The starting design was a 121-residue nanobody that sat against a GNAT acetyltransferase domain-containing protein from Bacillaceae, engaging it with all three CDRs and part of the framework.

Target sequence: MKTTTEVNFTKVTEQQQGAAKDIILEGFKEYFGFIDHTMNPDLNNIYRHYNMNGNAFYVGEIEDWIICTGAITKESESTARIERMSVKKEYRRQGIAQKMLFHLEKQAGKMGYSKIVMETNKEWPSAINLYNTNGYTPFKRDSQRIHMLKEL

Starting nanobody: EVQLVESGGGLVQPGGSLRLSCAASGFSIYDNGLIGWVRRAPGKGEELVAYILPRVGWTDYADSVKGRFTISADISKNTAYLQMNSLRVEDTAVYYCAKYGNNVDGEPEHWGQGTLVTVSS

Nothing was measured at the bench; all structures and outcomes here are computed predictions. Numbering is sequential along each chain, without an antibody scheme.

The binder's Leu34, Leu48, Tyr51, Leu53 and Tyr100 lay along the target helix bearing Pro125, Ile128, Asn129 and Asn132. In CDR2, Trp58 covered the target strand from Pro138 to Arg141, and Asp60 formed a salt bridge with that arginine. In CDR3, Asp105 rested against the target's loop residue Arg93. Each step mutated the best design so far, the template.

The Gly106 to Pro variant was set against the starting design, and its predicted binding was superior. In CDR3, glycine had only grazed the target's Ser126, whereas proline lay against Glu30 and Tyr31. The binder's Asp60 also gained a salt bridge to target Lys122. Proline probably added surface while stiffening the loop, and it was carried forward.

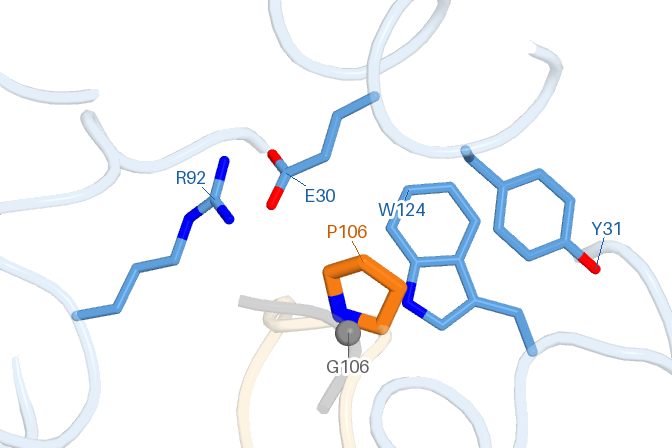
Gly106 to Pro, with the old binder laid onto the new pose: old side chain gray, new orange, and target Glu30, Tyr31, Arg92 and Trp124 blue. Throughout, dashed lines are the polar contacts of just the one model drawn; a bond that most other predictions lack is treated as absent in the text.

Modeled next was Gly101 to Lys with Asn102 to Tyr, which appeared to impair binding severely. Both original CDR3 residues had met the target's Asn129, the glycine through a backbone hydrogen bond. The variant could not be placed reliably, so its contacts offered no explanation, and the template stood.

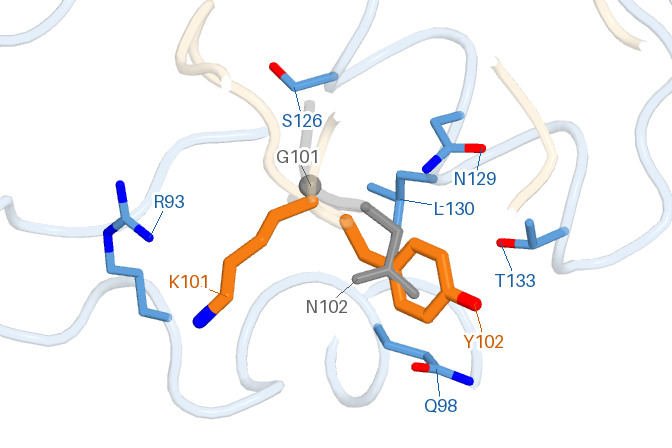
Gly101 to Lys and Asn102 to Tyr, with target Arg93, Gln98 and Asn129.

Asp105 to Trp was worth a look, because it sharply reduced predicted binding. Although near the target's like-charged Glu30, the aspartate had leaned on Arg92, formed a salt bridge with Arg93 and made a backbone hydrogen bond to Ser126. Tryptophan yielded no dependable pose; lost charge, added bulk or both may have been responsible.

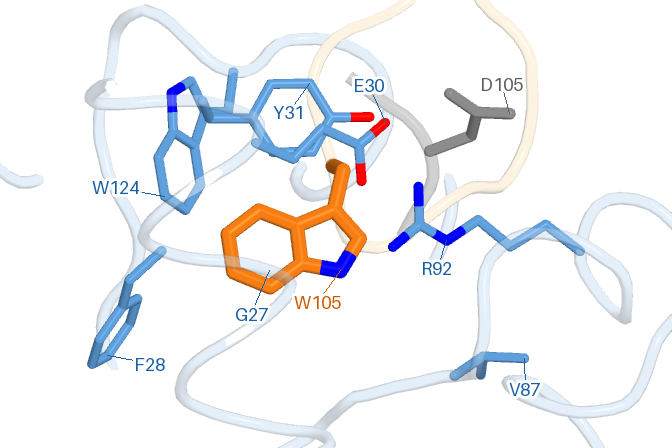
Asp105 to Trp, with target Glu30, Tyr31, Arg92 and Trp124.

Arg55 to Gln with Gly101 to Lys likely disfavored complex formation, and heavily so in the model. Arg55, in CDR2, had merely brushed the target's Asn132, while Gly101 had bonded to target Asn129. No clear binding mode emerged. Suspicion fell on lysine, present in both setbacks at 101 and perhaps repelled by target Arg93, but it was never tried alone.

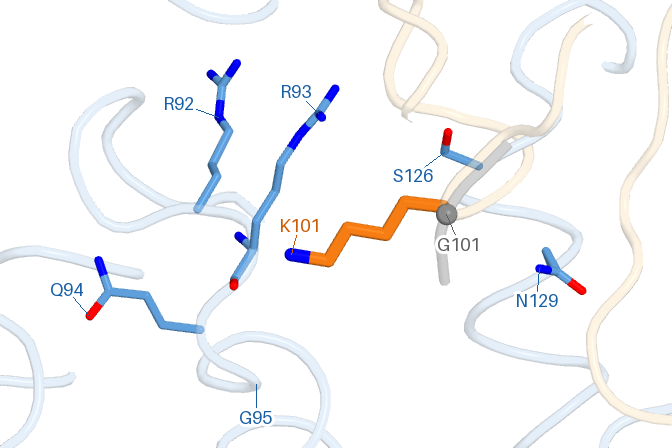
Gly101 to Lys, with the variant laid onto the earlier pose, beside target Arg92, Arg93 and Asn129.

Set against the template, Thr59 to Asp with Asn103 to Pro was far inferior in predicted binding. Thr59 had made a backbone hydrogen bond to target Arg141, and the main chain of Asn103 had paired with that of target Ser126 and Ala127. Proline lacks an amide hydrogen and might have disrupted this pairing, but the pose was uncertain and neither mutation was isolated.

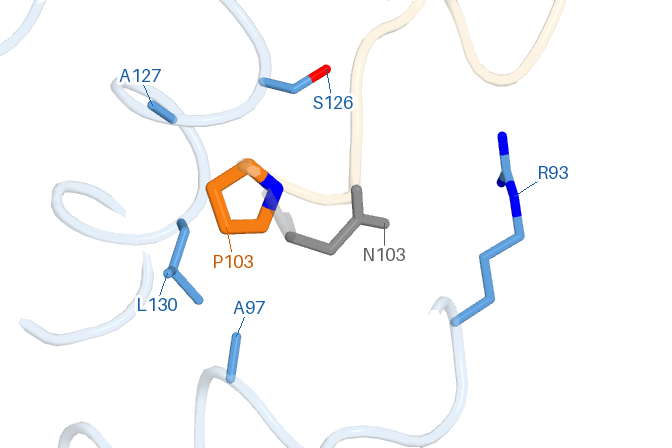
Asn103 to Pro, with target Arg93, Ser126 and Ala127.

When Tyr100 to Asp was modeled with Glu109 to Asp, binding appeared greatly impaired. The tyrosine had rested on the target's Pro125, while Glu109, also in CDR3, scarcely reached target Arg93. Trading an aromatic ring for a small charged group was plausibly the larger cost, though there was no trustworthy pose to check.

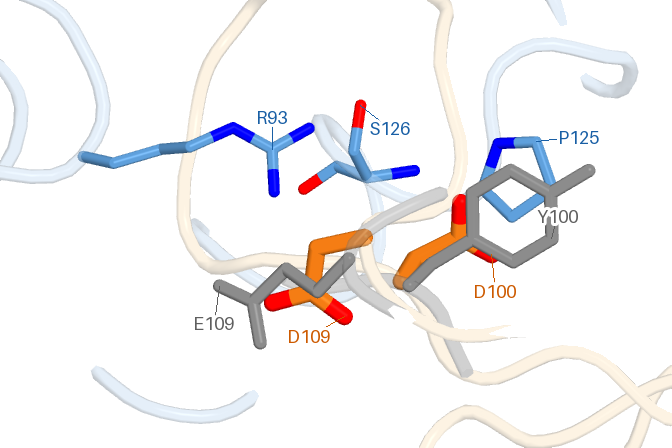
Tyr100 to Asp and Glu109 to Asp, with target Arg93, Pro125 and Ser126.

Asn102 to Asp with Pro106 to Gly deserved attention, because it weakened computed binding. Residue 102 shifted from the target's Asn129 to Leu130, and the restored glycine gave up target Glu30 and Tyr31. The binder's Asp60 also lost its bridge to target Lys122. This mirrored the first step, so removing proline may have been enough to explain the decline.

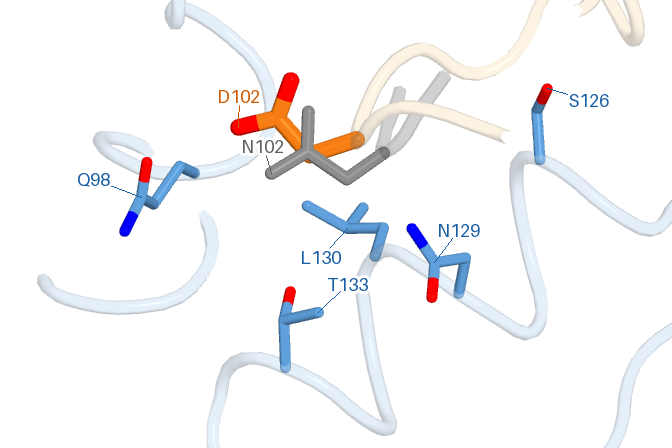
Asn102 to Asp, with target Gln98, Asn129 and Leu130.

Leu34 to Gln was predicted to disfavor complex formation strongly. This CDR1 leucine had nestled against Pro125, Ile128 and Asn129 on the target helix. With glutamine, the model found no convincing placement. A polar amide presumably suited this largely nonpolar patch poorly, since burying it costs hydrogen bonds to water.

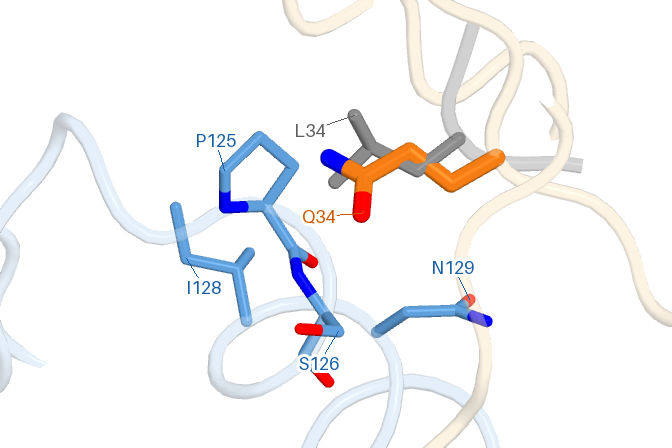
Leu34 to Gln, with target Pro125, Ile128 and Asn129.

The variant combining Asn102 to Thr and Asn103 to Leu was compared with the template, and its predicted binding was inferior. Threonine touched the target's Asn129, Leu130 and Thr133, but leucine lay against target Arg93 without the former main-chain bonds to Ser126 and Ala127. The wider contact at 102 apparently did not offset those losses.

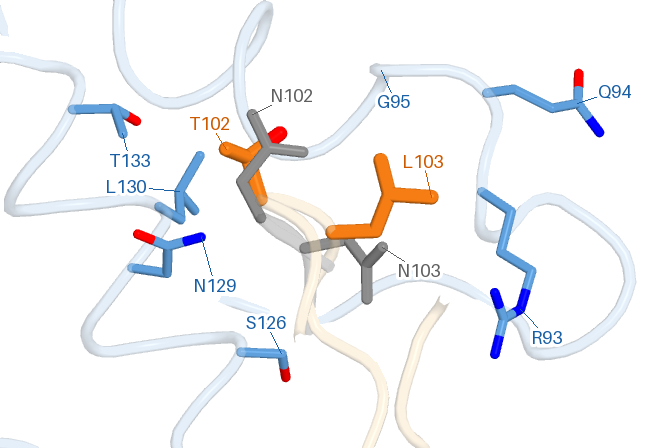
Asn102 to Thr and Asn103 to Leu, with target Arg93, Ser126, Asn129 and Thr133.

The next model carried Arg55 to Asn with Asn103 to Asp, and the pair appeared to enhance binding. Asn55 hydrogen-bonded to the target's Asn132, which arginine had hardly engaged. Asp103 exchanged the old main-chain pairing for contact with target Arg92, a hydrogen bond to the backbone of Arg93 and a backbone bond to Ser126. Carboxylates are good partners for backbone amides, but either mutation could have supplied the gain. Both entered the template.

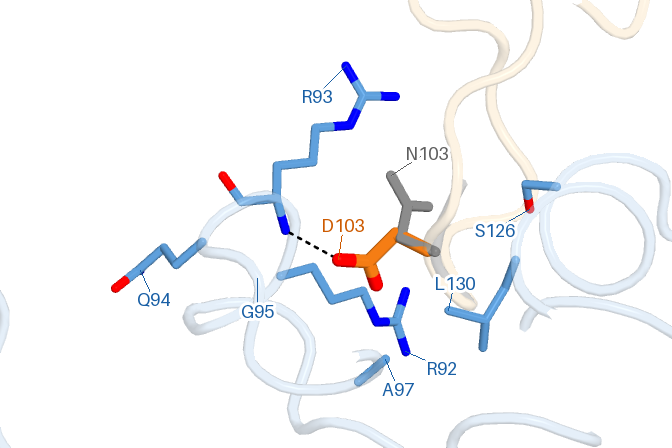
Asn103 to Asp, with target Arg92, Arg93, Gly95 and Ser126.

Asp103 to Gln was informative, because it lowered predicted binding. Glutamine still bonded to the backbone of target Arg93 but lost Arg92 and Ser126, and the binder's Pro106 came away from target Glu30. The longer, neutral side chain seemed to seat CDR3 less well.

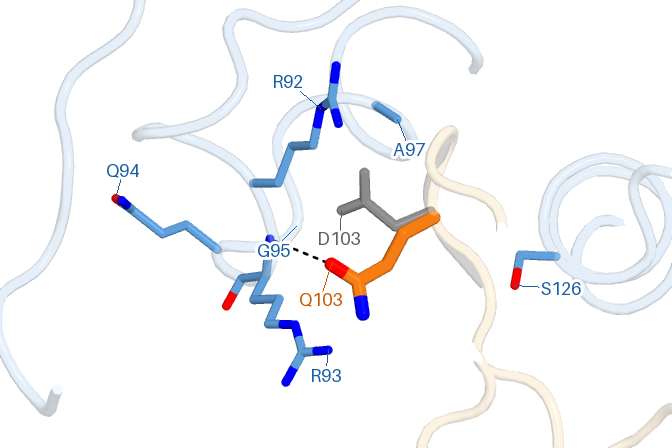
Asp103 to Gln, with target Arg92, Arg93 and Ser126.

Asn32 to Ser with Asp103 to Tyr likely disfavored the complex, by a large computed margin. Position 32, in CDR1, stayed at the fringe of the interface. Tyrosine only skimmed the target's Ser126 and Ala127, forfeiting the aspartate's hydrogen bonds, which made it the likelier cause.

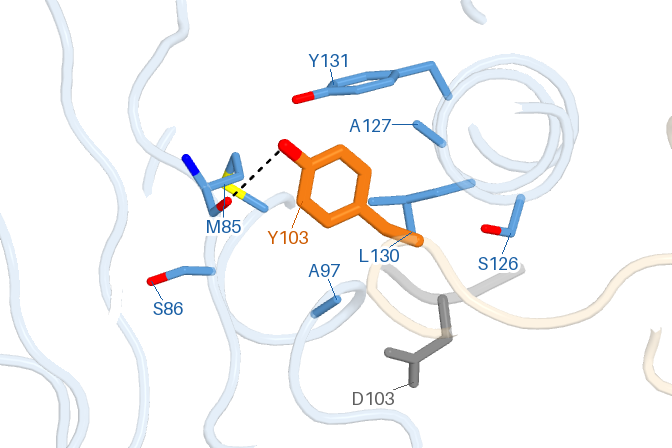
Asp103 to Tyr, with target Met85, Ser126, Ala127 and Leu130.

Weighed against the template, Trp58 to Phe was about equal in predicted binding. The smaller ring kept the contacts with target Pro138, Arg141 and Ile146, although some CDR3 contacts rearranged. A single aromatic ring apparently sufficed on this strand surface, but the template retained tryptophan.

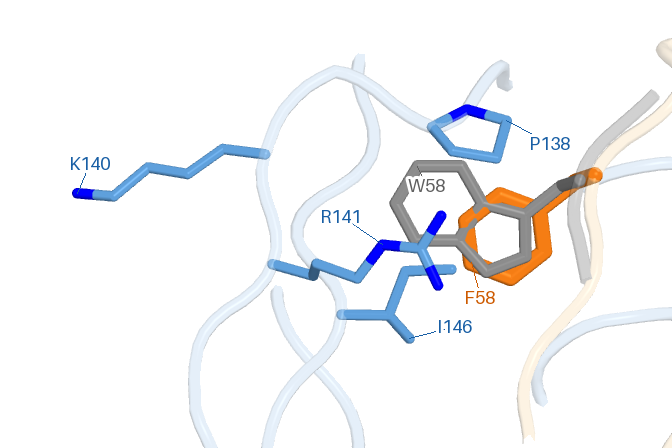
Trp58 to Phe, with target Pro138, Lys140, Arg141 and Ile146.

Modeled together, Asn55 to Tyr and Glu109 to Met appeared to impair binding. Tyrosine lost the hydrogen bond to target Asn132 and found no lasting partner, while methionine, like glutamate, stayed on the edge of target Arg93. This suggested, without proving, that the short amide at 55 mattered.

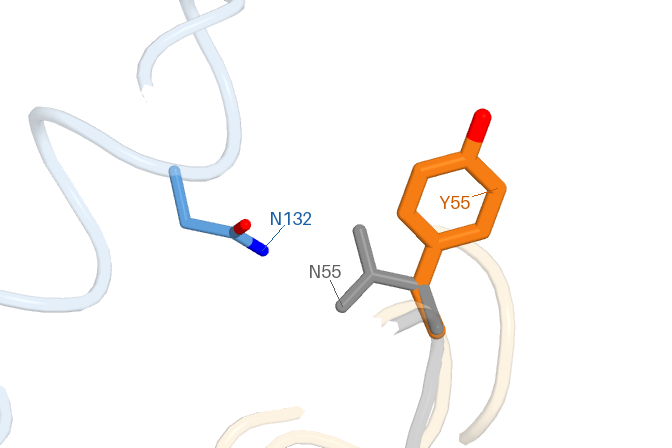
Asn55 to Tyr, with target Asn132.

Leu53 to Tyr with Asn102 to Gln merited a look, because predicted binding fell steeply. Leucine had rested on target Asn132; tyrosine hydrogen-bonded to both that residue and Asn129, and the formerly loose position 102 settled against target Asn129 and Thr133. These local gains did not explain the result. The cost may have lain elsewhere, as the binder's Asp103 lost target Arg92 and its Val104 lost a backbone bond to target Trp124.

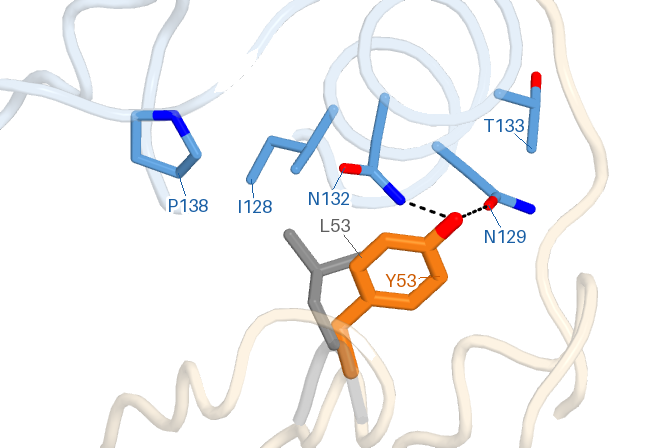
Leu53 to Tyr, with target Ile128, Asn129, Asn132 and Pro138.

Gly101 to His with Val104 to Leu likely favored complex formation, according to the model. Histidine kept the backbone bond to target Asn129 and added packing and a hydrogen bond with Arg93. Valine had contacted the target's Val87 and Trp124, whereas leucine reached its Met85, Ser86, Ala97, Ala127 and Leu130, apparently filling a mostly nonpolar pocket. The binder's Asp60 lost its bridge to target Lys122. Neither mutation could be credited alone, and both were kept.

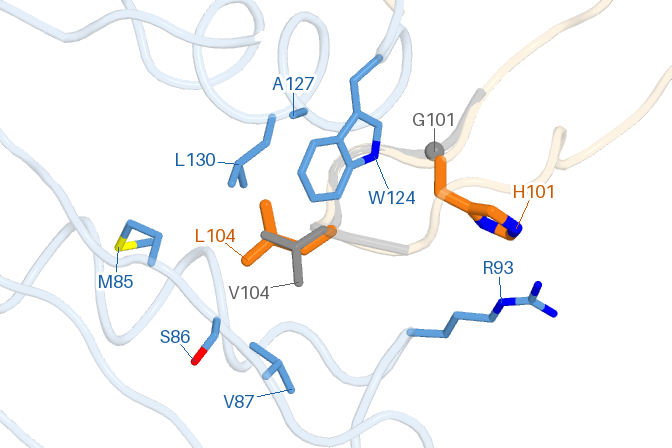
Gly101 to His and Val104 to Leu, with target Met85, Arg93, Ala127 and Leu130.

The best design of the series thus carried Asn55, His101, Asp103, Leu104 and Pro106. Its predicted binding was far better than that of the start, with moderate confidence in the modeled interface.

Best design: EVQLVESGGGLVQPGGSLRLSCAASGFSIYDNGLIGWVRRAPGKGEELVAYILPNVGWTDYADSVKGRFTISADISKNTAYLQMNSLRVEDTAVYYCAKYHNDLDPEPEHWGQGTLVTVSS

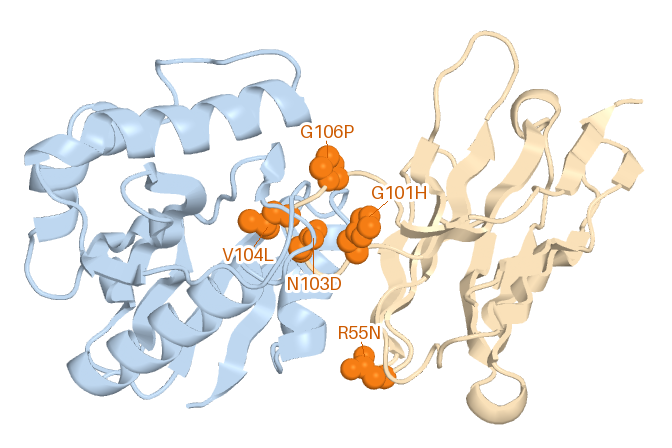
The whole final complex, with the target pale blue, the binder pale orange and side chains that differ from the start as orange spheres.

Overall, the predictions favored nonpolar and aromatic cover for the target helix around Pro125 and Ile128, supplied by the binder's Leu34, Leu53 and Tyr100. Over the target strand, tryptophan or phenylalanine served at binder position 58, beside the untested Asp60 bridge to target Arg141, and a short amide at 55 suited target Asn132. In CDR3, they favored aspartates at 103 and 105 facing the target's Arg92 and Arg93, proline at 106 against target Glu30, and histidine at 101 together with a hydrophobic leucine at 104.

They disfavored a polar amide at binder position 34, tryptophan at 105 and longer side chains at 103. Lysine at 101, proline at 103, aspartate at 100 and tyrosine at 53 or 55 also looked best avoided, though each was seen only alongside another mutation. Extra local contacts seemed to count for little when CDR3 ended up less well seated.